# Mutations in a nanobody against a PD-(D/E)XK nuclease superfamily protein

The target was a PD-(D/E)XK nuclease superfamily protein from *Tepidimonas taiwanensis*.

Target sequence: MQRVVIELKLYRKGSLDALIAEGLTQTADYADKAGADEAHLVIFDRRPGIAWEDKIWQRSETVSRTPDGGSDAGARTIGVWGC

Starting nanobody, numbered sequentially along the chain: QVQLVESGGGLVQAGGSLRLSCAASGSVSSVERMGWYRQAPGKQRELVATIRGTVIINYADSVKGRFTISRDNAKNTVYLQMNSLKPEDTAVYYCRHNPDYLNPGLGYWGQGTQVTVSS

Co-folded model of the target and the binder:
């Protein structure tokens, strides 16, 4: 059985970097608890005055799940989507 | 606006350890990505480790289990603890700060610190 975790965040103002840091932490935690095969963070950009094409983007983040990246902690890849 | 100064490089025998420091001057937020890259002669610069906040950490496969990245927000400093060093780790190590998630090309680089691992 394949499991996918998707975390959703609204982006209205403030720092995108701060929202990403919070979202990645939450998404990685949820994915580990669920034993997920894929994990994604979706940012719904609700900022007024921003053109729609500037709200659409995709990135990939690889996150180690232990402080030293040891052999027991697989790197987890999280897809990050702007829409 | 941001200057990055690396220190802690040097010559060490294989199996030894070194700790690199990257002191940042200027306005650097803990939510912005900091990282270490390295470049050996004749090779492309490669990622070694990155940190965002205190828990979003990524390592290159070649250094997992041997290197540990950390940061001290009070000192505005990022560290790379390098253990079990191998001759293949010989390179100039660069600190990087990326202040904009969507524009990775807008980052800042330090001048680099040489690490030489003798066999």
């Amino acid at each position: 059985m394949q499991r996918v975790v998707i975390e959703l965040k609204l982006y209205r103002k403030g720092s995108l970097d701060a929202l990403i840091a919070e979202g990645l932490t939450q998404t990685a935690d949820y994915a580990d608890k669920a034993g997920a095969d894929e994990a994604h963070l979706v940012i719904f950009d609700r900022r007024p005055g921003i053109a729609w094409e500037d709200k659409i983007w995709q990135r990939s983040e690889t996150v180690s799940r232990t402080p030293d990246g040891g052999s027991d902690a697989g790197a987890r890849t999280i897809g990050v989507w702007g829409c | 606006q941001v200057q990055l100064v690396e220190s802690g490089g040097g010559l060490v025998q294989a199996g030894g350890s070194l700790r690199l420091s990257c002191a940042a001057s200027g306005s650097v937020s803990s939510v912005e990505r900091m990282g270490w890259y390295r470049q050996a002669p004749g090779k492309q610069r490669e990622l070694v480790a990155t940190i965002r906040g205190t828990v979003i950490i990524n390592y290159a496969d070649s250094v997992k289990g041997r290197f540990t990245i950390s940061r001290d927000n009070a000192k505005n400093t990022v560290y790379l603890q390098m253990n079990s060093l191998k001759p293949e780790d010989t390179a100039v190590y660069y600190c990087r700060h990326n202040p904009d998630y969507l524009n990775p090309g807008l980052g800042y680089w330090g001048q680099g610190t040489q690490v030489t691992v003798s066999s």

All structures and binding outcomes came from computational prediction, not measurement.

## Trial 1: p.Glu32Asn

In the starting design, which served as the first parent, Glu32 of the binder's CDR1 lay against target Asp17. With asparagine there, the nanobody was predicted to bind more weakly, and the parent was kept. The variant had no reliable pose, leaving it unclear why removing a negative charge beside an aspartate was unfavorable.

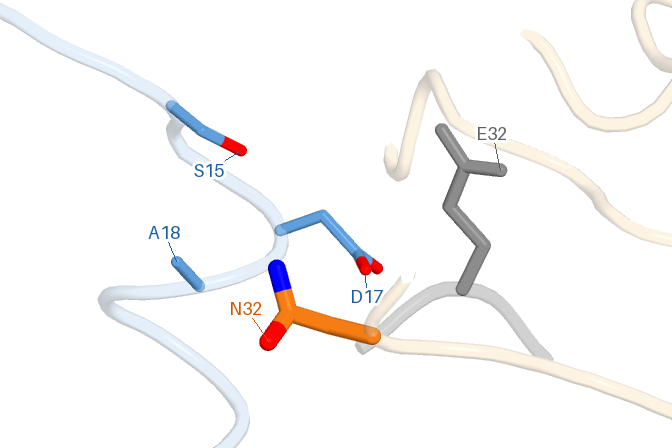
Binder p.Glu32Asn is shown with the old side chain in gray, the new one in orange, and target Ser15, Asp17 and Ala18 in blue. In every panel, a dashed line is a polar contact in that particular model; some don't hold up in repeat predictions, and the text doesn't count them.

## Trial 2: p.Ile56Val and p.Ile57Lys

In CDR2, binder Ile56 contacted target Ala21, Leu24 and Val63, while binder Ile57 shared a backbone hydrogen bond with target Ser64. Changing them to valine and lysine greatly reduced predicted binding, so the pair was dropped. The new contacts were uncertain, and this trial alone could not separate the two mutations.

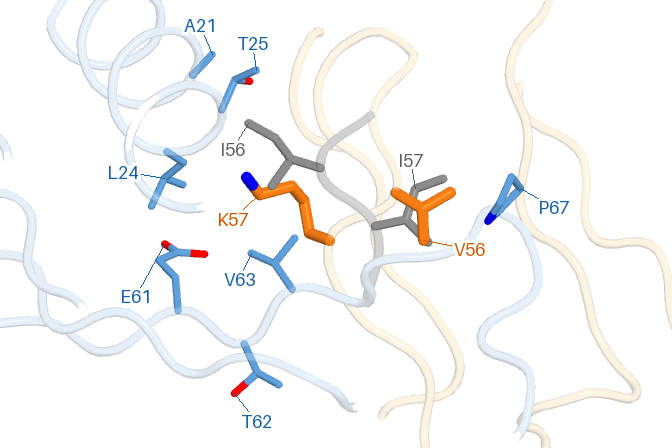
The p.Ile56Val and p.Ile57Lys variant is overlaid on the parent's pose near target Ala21, Leu24, Thr62 and Val63.

## Trial 3: p.Asn58Arg and p.Leu102Gly

Binder Asn58, which touched target Thr62, became arginine. Glycine replaced CDR3 Leu102, which rested on target Leu16 and Trp57 and hydrogen-bonded through its backbone to target Arg59. The variant underperformed badly in silico and was discarded. No dependable pose emerged, but glycine may have sacrificed nonpolar contact and loosened the loop, with arginine possibly contributing.

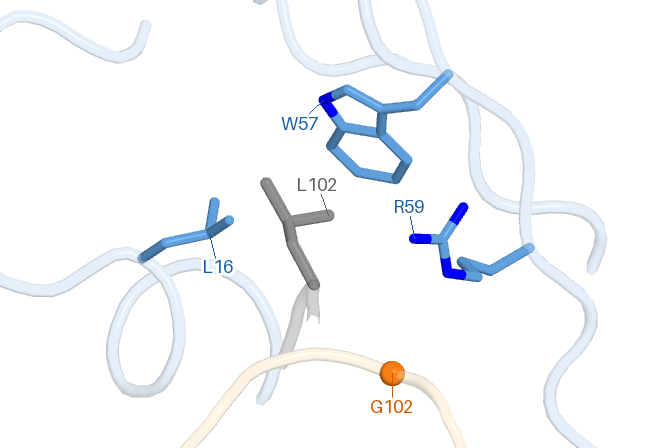
Binder p.Leu102Gly is superimposed on the parent's pose beside target Leu16, Trp57 and Arg59.

## Trial 4: p.Ile57Thr and p.Leu102Met

Threonine replaced binder Ile57, the backbone partner of target Ser64, and methionine replaced binder Leu102 next to target Leu16 and Trp57. Together they were expected to hurt binding severely, and neither was retained. The variant could not be placed reliably. Threonine's polarity or methionine's flexibility could have been responsible.

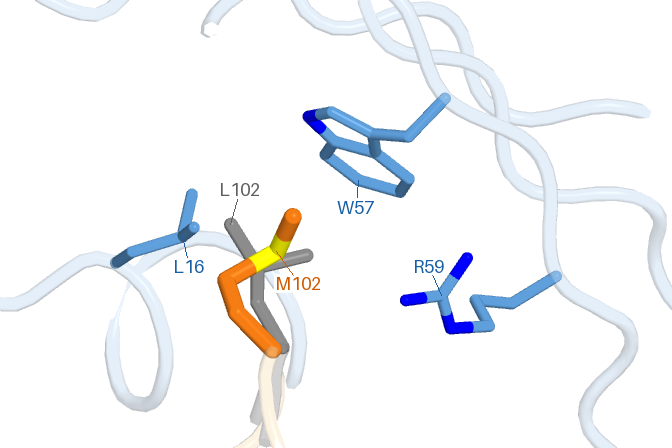
Binder p.Leu102Met appears with target Leu16, Trp57 and Arg59.

## Trial 5: p.Arg33His and p.Ile56His

Histidines replaced binder Arg33, which only grazed target Glu61, and binder Ile56, which met target Ala21, Leu24 and Val63. The combination was predicted to diminish binding and was set aside. Its contacts were unresolved. A polar ring may have suited that nonpolar patch poorly, although losing the arginine could also have mattered.

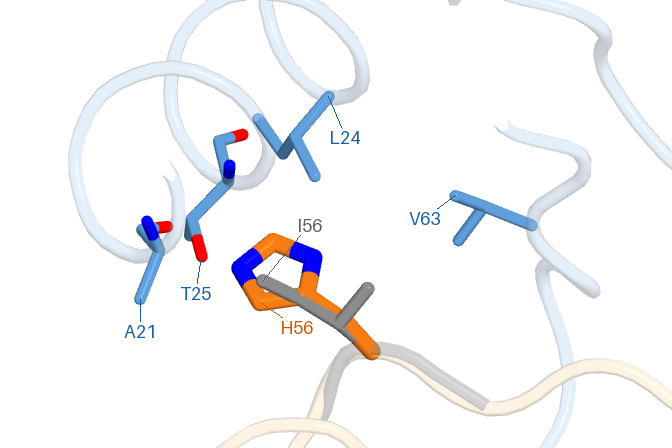
Binder p.Ile56His is laid onto the parent's pose among target Ala21, Leu24, Thr25 and Val63.

## Trial 6: p.Tyr59Leu and p.Tyr101Trp

Binder Tyr59 lay along the target's Pro67–Gly69 loop and hydrogen-bonded to the Pro67 backbone. In CDR3, Tyr101 contacted target Leu16, Ile20, Trp57, Arg59 and Glu61, hydrogen-bonding to Glu61 and, through its own backbone, to target Asp17. With leucine and tryptophan in their respective places, predicted binding fell sharply, and the parent stood. No trustworthy pose was obtained. Each mutation removed a hydroxyl and changed the side chain's shape, so either could have spoiled the fit.

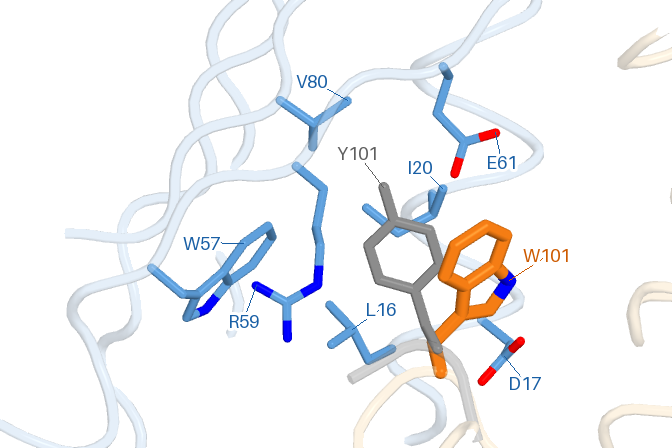
Binder p.Tyr101Trp is overlaid on the parent's pose with target Leu16, Ile20, Trp57, Arg59 and Glu61.

## Trial 7: p.Tyr101Asp

Binder Tyr101, seated between the target's helix at Leu16 and Ile20 and its strand at Trp57, Arg59 and Glu61, became aspartate. This variant was predicted to bind far more weakly and was rejected. Its placement was uncertain, but aspartate probably left the ring's space unfilled while bringing negative charge near target Asp17 and Glu61.

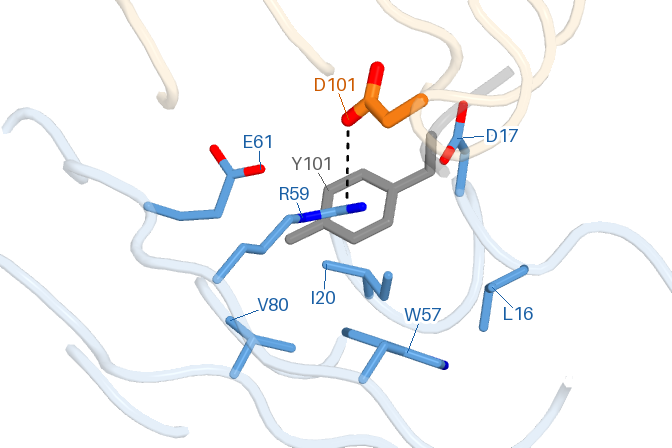
Target Leu16, Asp17, Ile20, Trp57, Arg59 and Glu61 are drawn around binder p.Tyr101Asp.

## Trial 8: p.Tyr59Leu and p.Asp100His

Leucine replaced binder Tyr59 on the target's Pro67–Gly69 loop, and histidine replaced binder Asp100, which brushed target Asp17. The pair greatly underperformed the parent in silico and was not kept. The new contacts could not be established. Two large losses involving p.Tyr59Leu suggested that the tyrosine mattered, though neither trial isolated it.

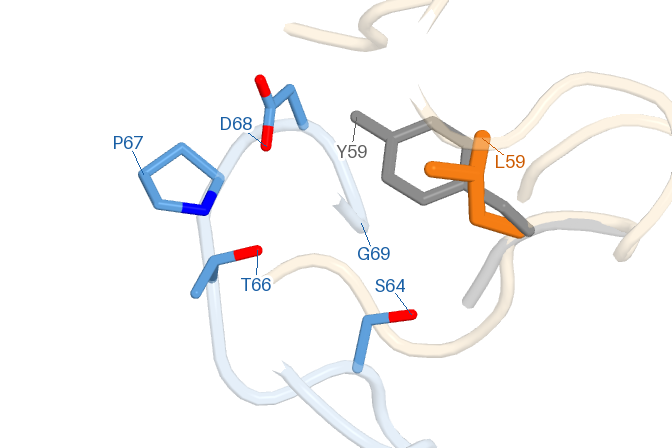
Binder p.Tyr59Leu is superimposed on the parent's pose beside target Ser64, Pro67, Asp68 and Gly69.

## Trial 9: p.Ile56Val

Binder Ile56, in contact with target Ala21, Leu24 and Val63, was shortened by one carbon to valine. Predicted binding improved, and this variant became the parent. Val56 kept target Leu24 and Val63 but lost Ala21, while binder Val55 gained contact with target Thr25. The smaller, still nonpolar side chain may have let CDR2 settle better against the helix. The result also implicated p.Ile57Lys, alone or in combination, in the loss in trial 2.

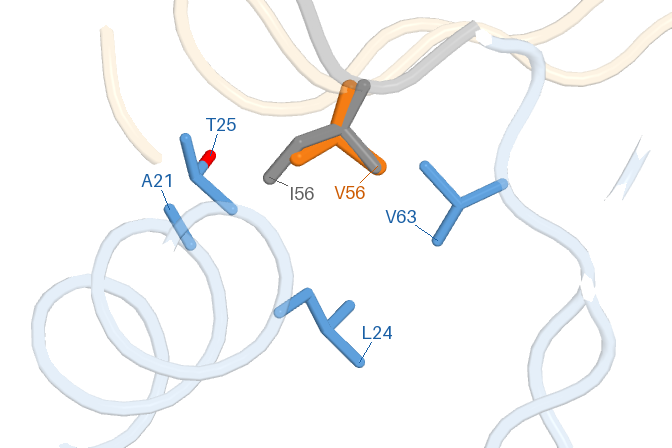
Binder p.Ile56Val is shown with target Ala21, Leu24, Thr25 and Val63.

## Trial 10: p.Leu102Tyr

Tyrosine replaced binder Leu102, which contacted target Leu16 and Trp57 and hydrogen-bonded through its backbone to target Arg59. The mutation was predicted to diminish binding greatly and was discarded. No reliable complex was modelled, but the larger, more polar ring may not have fitted the space that leucine occupied.

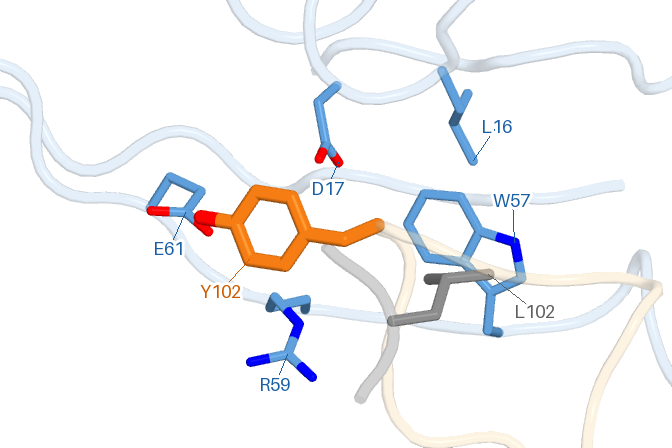
Binder p.Leu102Tyr appears beside target Leu16, Asp17, Trp57, Arg59 and Glu61.

## Trial 11: p.Glu32Asn

Asparagine was again substituted for binder Glu32, which in the Val56 parent only skimmed target Asp17. Predicted binding was much reduced, so glutamate stayed. The variant lacked a dependable pose, and the parent's marginal contact did not explain so large an effect.

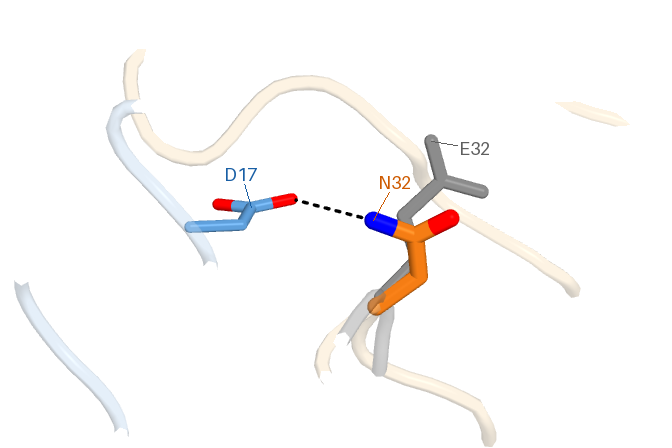
Binder p.Glu32Asn is drawn with target Asp17.

## Trial 12: p.Val55Thr

Binder Val55, resting against target Thr25, became threonine. This exchange was expected to hurt binding substantially and was not carried forward. Its contacts were uncertain. Because threonine closely resembles valine in shape, replacing a methyl with a hydroxyl probably mattered through polarity.

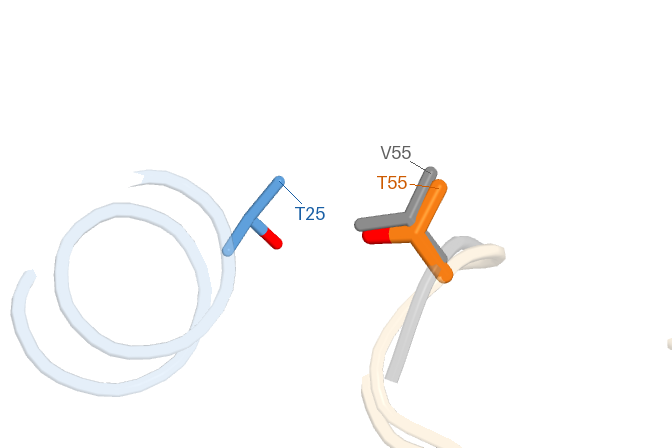
Binder p.Val55Thr is laid onto the parent's pose next to target Thr25.

## Trial 13: p.Glu32Asp and p.Asn58Tyr

Binder Glu32, in faint contact with target Asp17, was shortened to aspartate, and binder Asn58, against target Thr62, was enlarged to tyrosine. The nanobody was predicted to bind much more weakly, and the parent remained. Without a reliable pose, crowding at position 58 and a displaced charge at position 32 were both plausible causes.

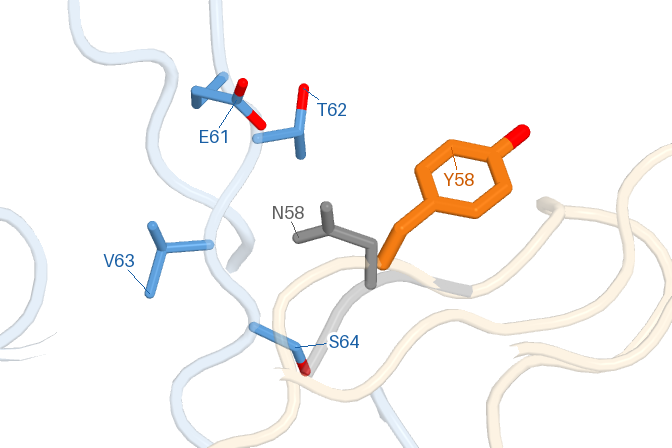
Binder p.Asn58Tyr is overlaid on the parent's pose along target Glu61, Thr62, Val63 and Ser64.

## Trial 14: p.Arg52Met and p.Val55Ala

Binder Arg52 formed a salt bridge with target Glu61 in the parent, having paired with target Asp17 in the starting design. It became methionine, while binder Val55, on target Thr25, became alanine. The pair was predicted to boost binding greatly, and the variant became the parent.

Met52 lay against target Asp17 and Ile20, and Ala55 only grazed target Thr25 and Val63. Binder Val56 now reached target Ala21, and binder Arg33 formed a salt bridge with target Glu61. Methionine may have offered the helix a better nonpolar partner while alanine made room without adding polarity, but their contributions were not separated.

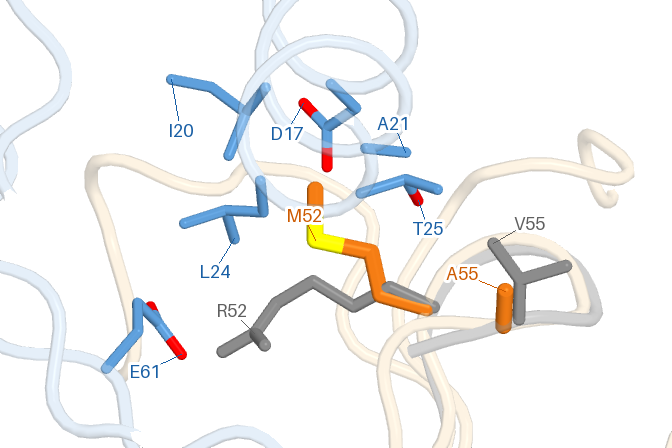
Binder p.Arg52Met and p.Val55Ala are shown with target Asp17, Ile20, Ala21, Leu24, Thr25 and Glu61.

## Trial 15: p.Gly53Ala

Alanine replaced CDR2 Gly53, which lightly touched target Ala21. Predicted binding dropped steeply, and glycine was retained. The variant's pose was unresolved. The added methyl may have crowded the helix or disfavored a backbone conformation that glycine adopts easily.

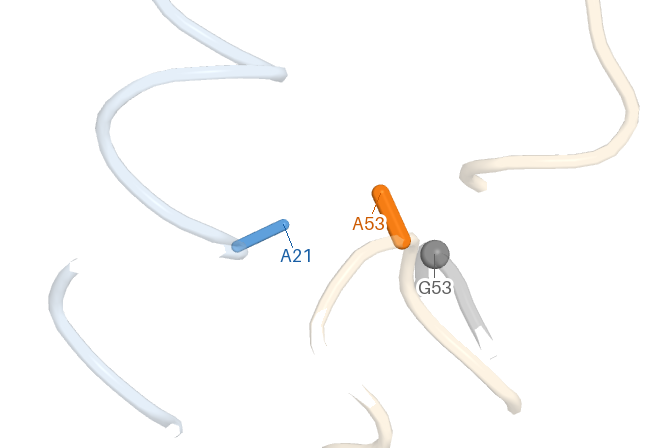
Binder p.Gly53Ala is superimposed on the parent's pose near target Ala21.

## Trial 16: p.Leu102Ile

Binder Leu102, against target Leu16 and Trp57, was exchanged for its isomer isoleucine. The variant underperformed in silico and was not adopted. Ile102 preserved both contacts and the backbone hydrogen bond to target Arg59. Elsewhere, binder Thr68 lost contact with target Pro67, and binder Asp100 no longer sat near the like-charged target Asp17. Branching closer to the backbone may have shifted the binder, but these opposing changes did not clearly explain the outcome.

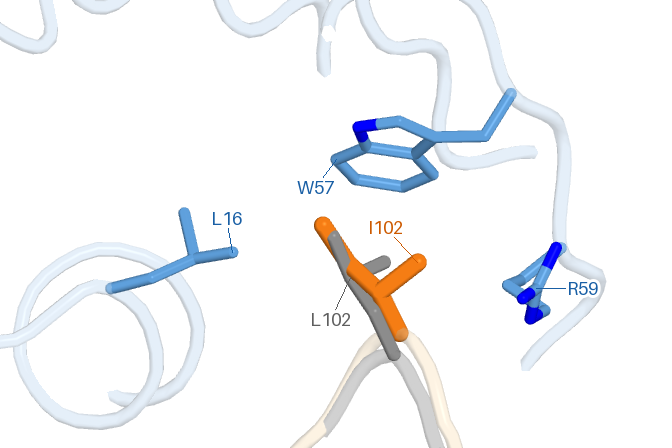
Binder p.Leu102Ile is drawn with target Leu16, Trp57 and Arg59.

## Final design: p.Arg52Met, p.Val55Ala and p.Ile56Val

The best design came from trial 14 and was predicted to bind far more tightly than the starting nanobody, with a confidently modelled interface.

Final sequence: QVQLVESGGGLVQAGGSLRLSCAASGSVSSVERMGWYRQAPGKQRELVATIMGTAVINYADSVKGRFTISRDNAKNTVYLQMNSLKPEDTAVYYCRHNPDYLNPGLGYWGQGTQVTVSS

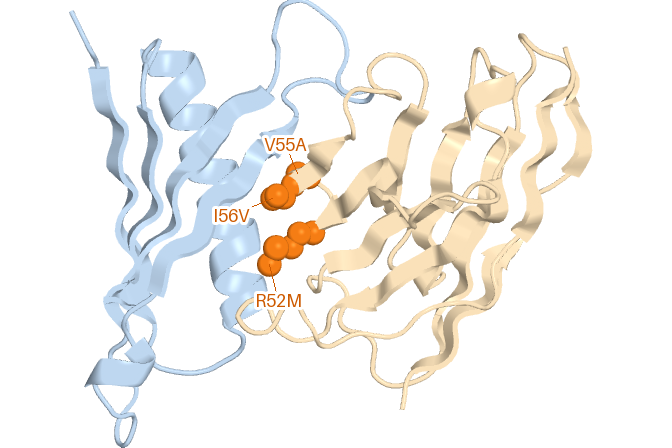
The final complex is shown with the target in pale blue, the binder in pale orange, and binder Met52, Ala55 and Val56 as orange spheres.

## What the predictions favored

Along the target's helix from Asp17 to Thr25, the predictions favored a nonpolar, mostly compact CDR2 face: methionine at binder position 52 together with alanine at 55, glycine at 53 and valine at 56. In CDR3, they favored Tyr101, whose ring spanned helix and strand while hydrogen-bonding to target Glu61, and Leu102 against target Leu16 and Trp57. Binder Ile57, Asn58 and Tyr59 engaged the target's strand and loop from Thr62 to Gly69, supported by framework Lys64, Gly65 and Thr68. In CDR1, Val31 and Glu32 met target Asp17, and Arg33 supplied a positive partner for target Glu61.

Single mutations argued against asparagine at binder position 32, even a methyl side chain at 53, polar threonine at 55, aspartate at 101, and tyrosine or isoleucine at 102. The predictions also disfavored histidine at 33 or 56, polar residues at 57, bulky ones at 58 and leucine at 59, although that evidence came only from paired mutations.